The binder covers a mostly helical surface of a DUF4145 domain-containing protein from Pseudomonas, where a patch of nonpolar side chains is bordered by charged and polar ones. It is a 65-residue minibinder that lays two helices across this surface. Nothing here is measured: the structures and the effects on binding are a computational model's estimates, presumably sensible ones.

Target: MRLGDSFCRITVACPGKDILLYVDETQCDAARFTLICNDQAFTSTVNSKLFANAKHIVSASISDLSALAERLTAFQDRPADLLRIIAEAKHLIVRLRRHKKISKAQARNLYRAMQIFNESTSLDDFPEAILEMLYGDDWTDHYPRQAAKDYALVLSALVDLQKSLRKND

Starting binder: MTRLEELDELLRDFQAVFRANAEAYERNGGYETPLERKFKRWERQFYRFAQKQWRKVKAEEERAQ

Predicted structure:
């Protein structure tokens, strides 16, 4: 174990905010990231292959940063993405009609019925039959969810951090 | 169309589908596929939800008088 490489603090001054990142690699095969922005702390332990050190953040893809942001906000609730579920249900109805699995009258009625749902509708009021067709019998594990409350903030901070590190290299 | 008129039309159209489903079921000797069973369940759930919305909108109109 190289003690000098096990823990580091990365401080970036971005216009309008301060961003601090701590990376603790004292554990084998894992890195604990702590991001401080907007006077909040976001922490998660991730597989070291994803983010082994600060150098990996410099080279990370947007997909890698997105995955880290998801991990850093994993403690926050992710409610159902009801607008997306409604859109996917509408597409399913159109597809079923195209393949003549339902009649024109059925398709019209089901599509029109989808218009009475909105983002404030409870998932509990949504027909289970359609959720089962969209996401399978185990749909409770697979329906789309909204991003965590602070996901966008955290991702933006990680992007700004990456840009700042690249600029200083 | 008003919200109540749209809901009334939708409820009537579902009733027509329920009648057509019943007629098809009789023509098939009381047989339905698992897929047909899922669609009938789906249609009944939507009908029930549309009835709830109709009652809600009706109550809102009565309070606004």

Each mutant is compared with its parent, the best design up to that point. Residues numbered up to 65 are the binder's, and all target residues mentioned are numbered above 90.

Leu10Gln is predicted to be harmful. In the parent, Leu10 on helix 1 rests against target Arg112, whereas the glutamine cannot be placed reliably. Losing a nonpolar contact with the arginine's long stem is a plausible but uncertain cause.

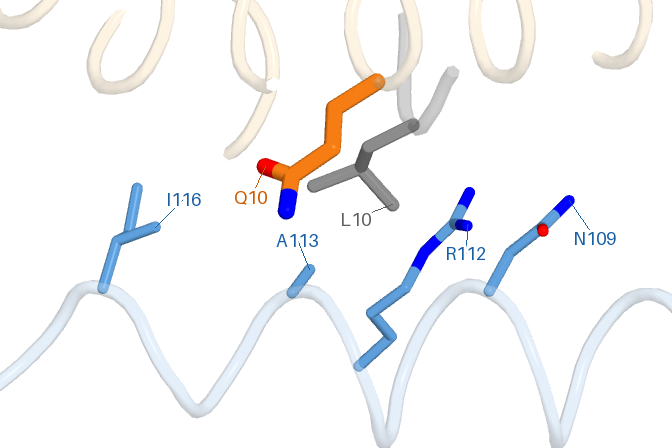
Leu10Gln near target Arg112, Ala113 and Ile116, with the old side chain in gray, the new one in orange and target residues in blue. Each close-up shows one of several predicted models, with close polar atoms joined by dashes; some don't hold up in repeat predictions, and the text doesn't count them.

Phe14Asn is predicted to be tolerated. The helix 1 ring lies against target Asn109 and Ala113, while asparagine only grazes Asn109. Contacts elsewhere are both gained and lost, so the ring seems dispensable, although the parent keeps it.

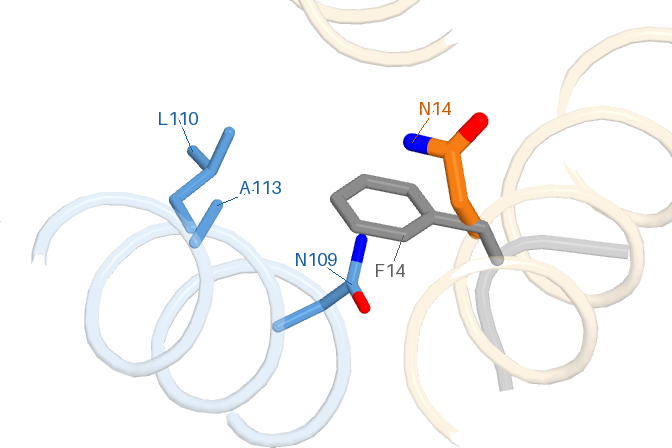
Phe14Asn beside target Asn109, Leu110 and Ala113.

Trp42Val+Phe46Tyr, both on helix 2, is about as good a predicted binder as the parent. Valine trades the tryptophan's broad nonpolar footprint for target Ala129 and Ile130 alone, and tyrosine keeps the phenylalanine's partners except Phe117. New contacts from Leu7 to target Ile116 and from Lys52 to target Asp125 may compensate. Neither substitution is kept.

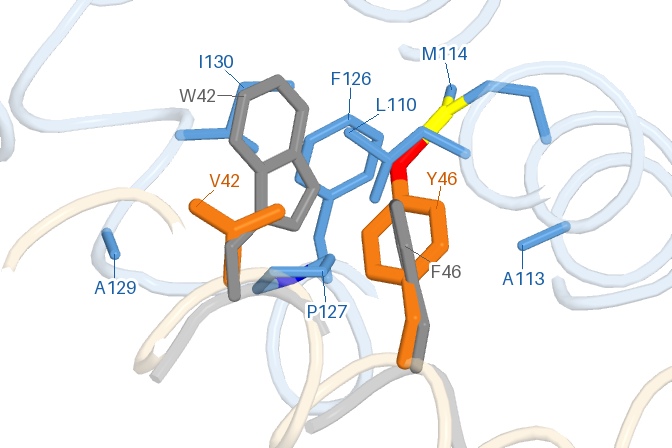
Trp42Val+Phe46Tyr among target Leu110, Met114, Pro127, Ala129 and Ile130.

Asp13Ser is computed to be favorable and becomes the parent. On helix 1, the aspartate forms salt bridges with target Arg108 and Arg112. Serine gives these up, keeps a backbone hydrogen bond to Asn109 and adds another hydrogen bond to that residue, while Leu7 reaches target Ile116. A small hydroxyl may suit this spot better than a charge, since exposed salt bridges often contribute little.

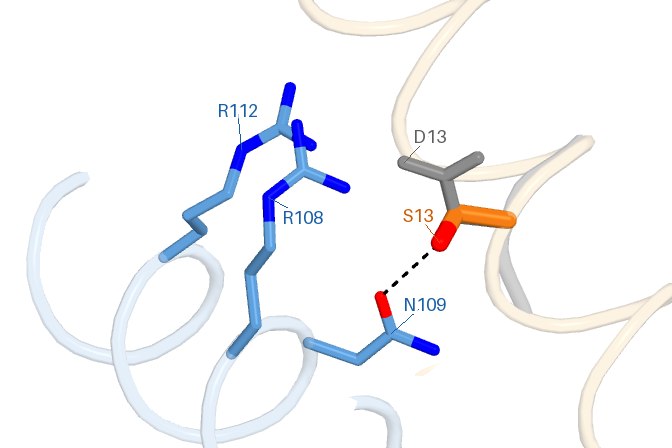
Asp13Ser with target Arg108, Asn109 and Arg112.

Val17Leu gives a poorer predicted binder. Valine on helix 1 touches target Ala105, but the longer leucine meets Gln106 and Asn109 instead. Phe39 and Trp42 lose contacts too, suggesting that the added bulk disturbs the seating of helix 2.

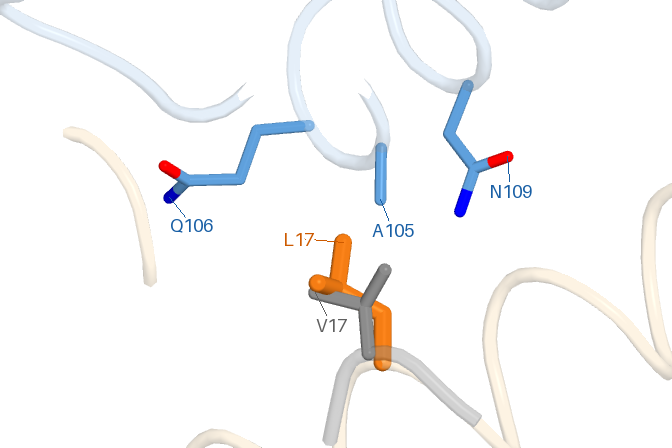
Val17Leu next to target Ala105, Gln106 and Asn109.

Phe46Asn is predicted to be helpful and is carried forward. The ring spans target Leu110, Ala113, Met114, Phe117, Pro127 and Ile130, of which asparagine retains only Ala113. However, Trp42 gains target Ile93 and Pro127 while leaving Leu92, and Lys38 forms a salt bridge with target Glu132. The smaller residue may let the rest of helix 2 settle better.

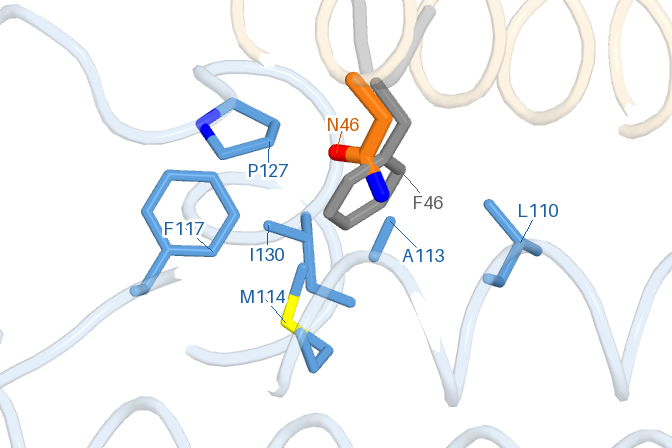
Phe46Asn facing target Leu110, Ala113, Met114 and Phe117.

Arg41Lys is predicted to be harmless, and the parent stands. Both side chains reach from helix 2 to target Ala129, but lysine lacks the salt bridge to Glu132. That pairing appears to matter little, perhaps because Lys38 also engages the glutamate.

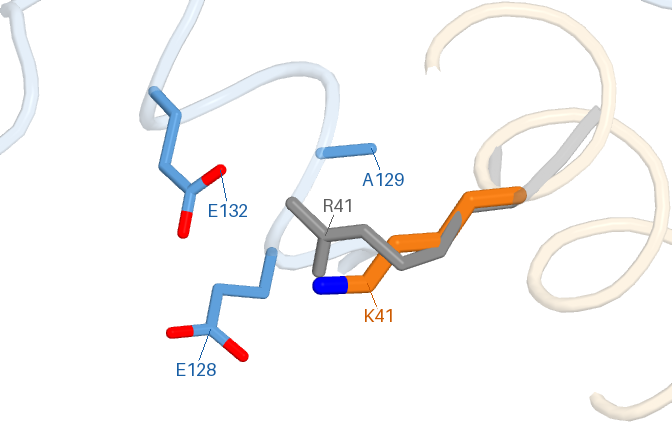
Arg41Lys near target Glu128, Ala129 and Glu132.

Ala50Phe is computed to be unfavorable. Alanine on helix 2 hardly reaches target Ile116, whereas the ring covers Ala113, Ile116 and Phe117. Meanwhile Leu10 loses Ala113 and Phe49 loses Ile116, so the ring seems to compete with its neighbors for surface they already use.

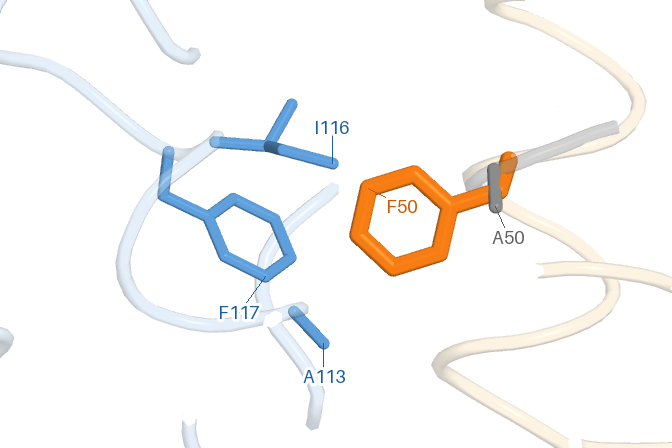
Ala50Phe with target Ala113, Ile116 and Phe117.

Phe49Val is predicted to be severely damaging. Phe49, toward the end of helix 2, nestles among target Ile116, Phe117, Thr121 and Asp125. Valine holds no consistent contact, the binder shifts, and Lys38, Phe39 and Trp42 all lose interactions. The short side chain probably cannot reach far enough to anchor the helix.

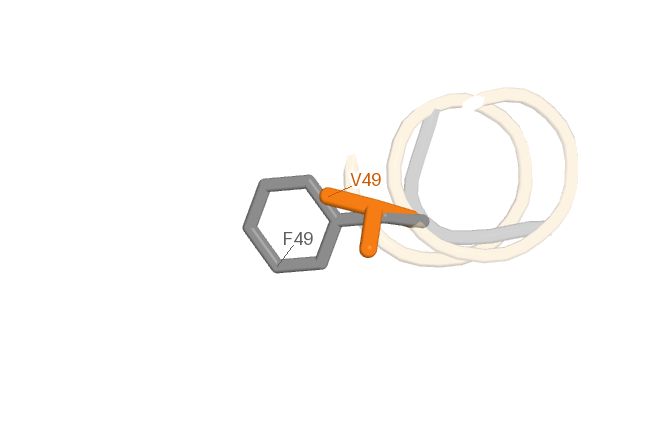
Phe49Val, with the old binder overlaid on the new pose and no target residue near enough to draw.

Phe49Asn makes a far poorer predicted binder. Asparagine still touches target Phe117 and hydrogen-bonds to the backbone of Asp125, but Ile116 and Thr121 are lost to it, and the Lys38 salt bridge disappears. Together with the valine result, this points to a need for a large nonpolar surface here.

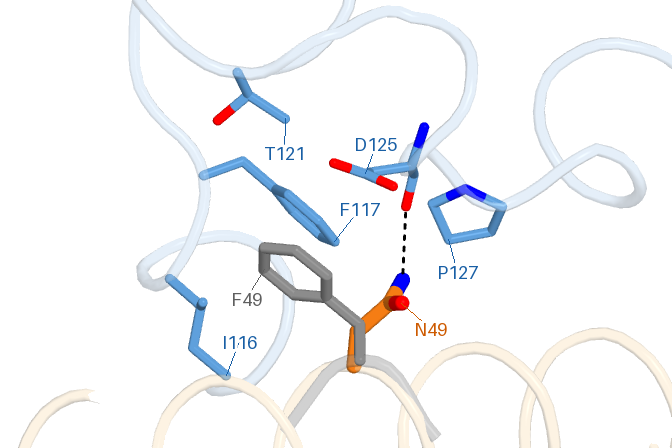
Phe49Asn among target Ile116, Phe117, Thr121 and Asp125.

Val17Asn is predicted to be tolerated, without displacing the parent. In place of valine's contact with target Ala105, asparagine just brushes Ala105, Gln106 and Asn109, and Glu43 loses its hydrogen bond to Gln106. Position 17 seems to accept a looser, polar fit more readily than leucine's bulk.

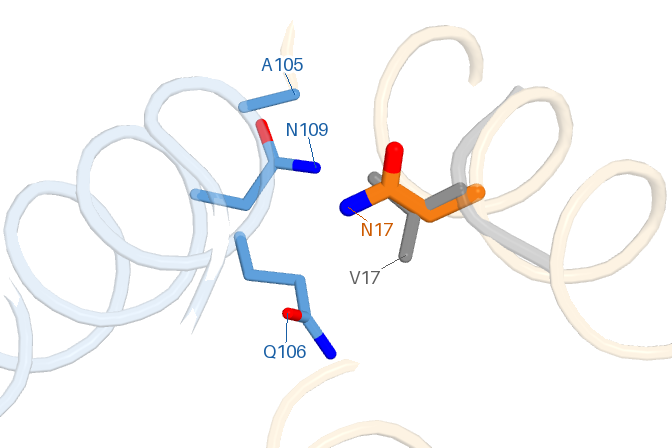
Val17Asn beside target Ala105, Gln106 and Asn109.

Glu43Ser is computed to be neutral and is not kept. Serine on helix 2 preserves the hydrogen bond to target Gln106 but no longer touches Leu110. Neither the charge nor the length of glutamate appears necessary.

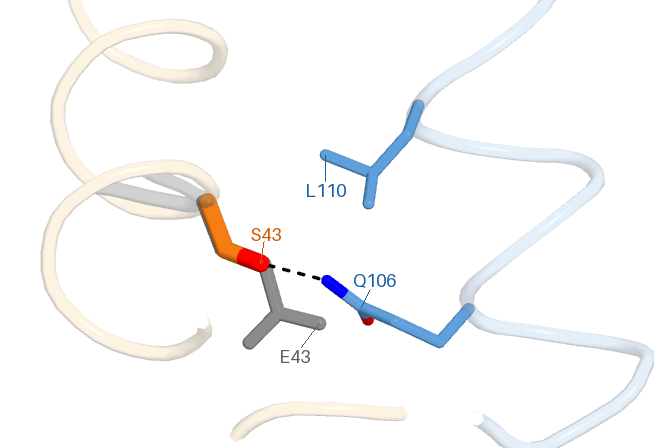
Glu43Ser with target Gln106 and Leu110.

Phe39Ile+Glu43Leu is a better predicted binder and takes over as the parent. Isoleucine on helix 2 keeps the ring's contacts with target Ile102 and Met133 but not Leu96. Leucine stays against Leu110 and drops the hydrogen bond to Gln106, which now pairs with binder Asn21. Leu10 and Val17 also gain contacts, while Ser13 loses its backbone hydrogen bond. Leucine is a natural partner for nonpolar Leu110, but neither substitution is tested alone, so the credit goes to the pair.

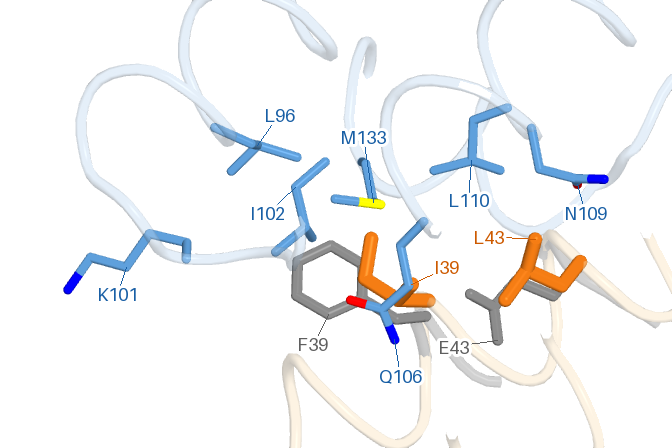
Phe39Ile+Glu43Leu facing target Leu96, Ile102, Gln106, Leu110 and Met133.

Ile39Tyr is computed to be strongly unfavorable. Tyrosine keeps target Ile102 but loses Met133, and Trp42 parts from target Met114. Since phenylalanine sits here in earlier parents, ring size alone is a doubtful explanation. The hydroxyl may fit poorly among nonpolar neighbors, but the contacts do not fully account for so large a drop.

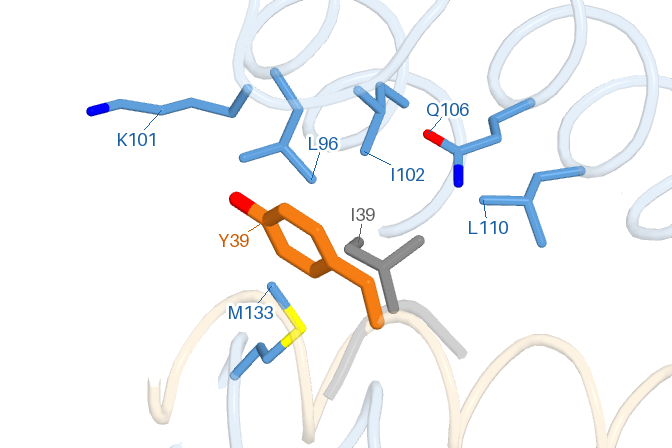
Ile39Tyr near target Leu96, Ile102 and Met133.

Leu43Met+Asn46Ser is predicted to be harmless, leaving the parent in place. Methionine keeps target Leu110 and adds Gln106, while serine only skims Ala113, the asparagine's partner, and nearby residues. The hydrogen bond from Asn21 goes and the backbone bond from Ser13 returns, so gains and losses may roughly cancel.

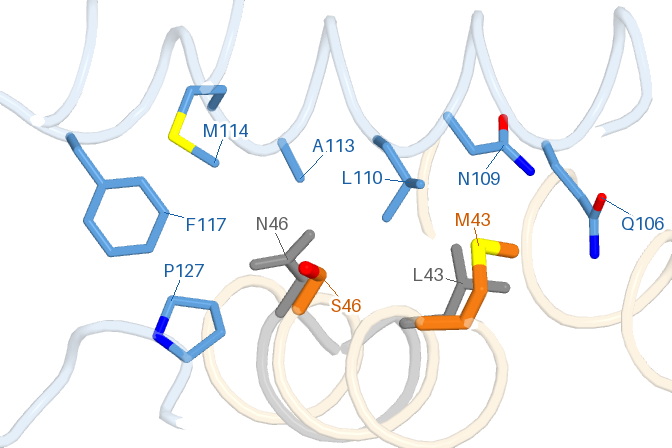
Leu43Met+Asn46Ser with target Gln106, Leu110, Ala113 and Pro127.

With Lys38Arg, predicted binding is essentially unchanged, and lysine stays. Arginine on helix 2 remains against target Met133, leaves Ala129 and moves the salt bridge from Glu132 to Asp137. Either acidic partner seems to serve.

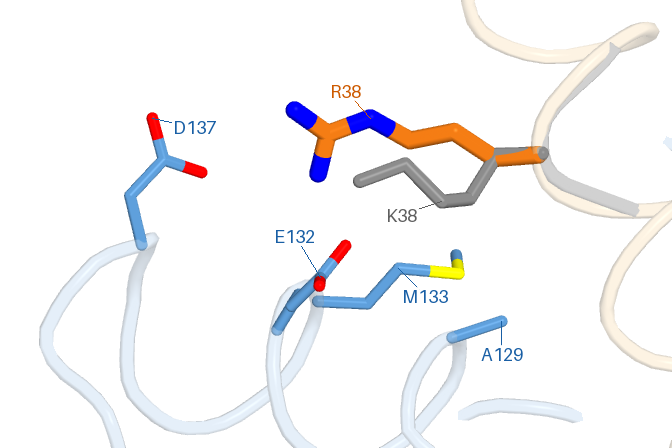
Lys38Arg among target Ala129, Glu132, Met133 and Asp137.

The best design overall is Asp13Ser+Phe39Ile+Glu43Leu+Phe46Asn. It is a far better predicted binder than the start, and its interface is modelled with confidence.

Final binder: MTRLEELDELLRSFQAVFRANAEAYERNGGYETPLERKIKRWLRQNYRFAQKQWRKVKAEEERAQ

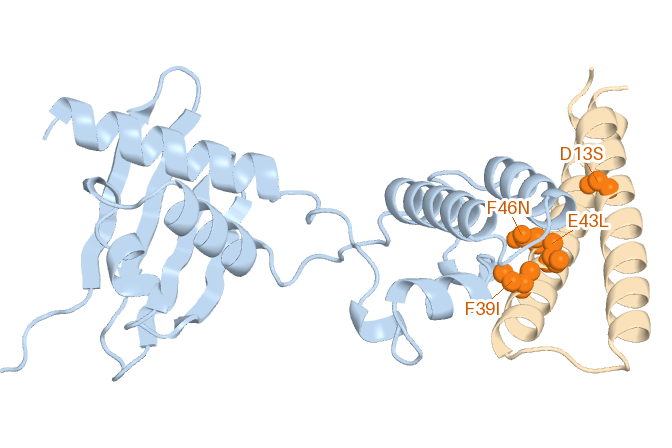
The final complex, with the target in pale blue, the binder in pale orange and the side chains that differ from the start as orange spheres.

The predictions favor a binder whose helix 2 carries most of the nonpolar interface. Position 49 prefers phenylalanine against target Ile116 and Phe117. Ile39 and Leu43 do well as a pair against target Ile102, Met133 and Leu110, and position 46 does better with a modest asparagine than with phenylalanine. Trp42 makes broad contact, although valine is tolerated there alongside Tyr46. On helix 1, the predictions favor leucine at 10 and a small hydrogen-bonding serine at 13, facing target Asn109. Positions 14, 38 and 41 are more forgiving, with either lysine or arginine accepted at the last two.

The choices predicted to weaken binding are a short or polar residue at 49, tyrosine at 39, glutamine at 10, and added bulk at 17 or 50. On this surface, a side chain's own contacts appear to be only part of its value, which also depends on leaving its neighbors room to make theirs.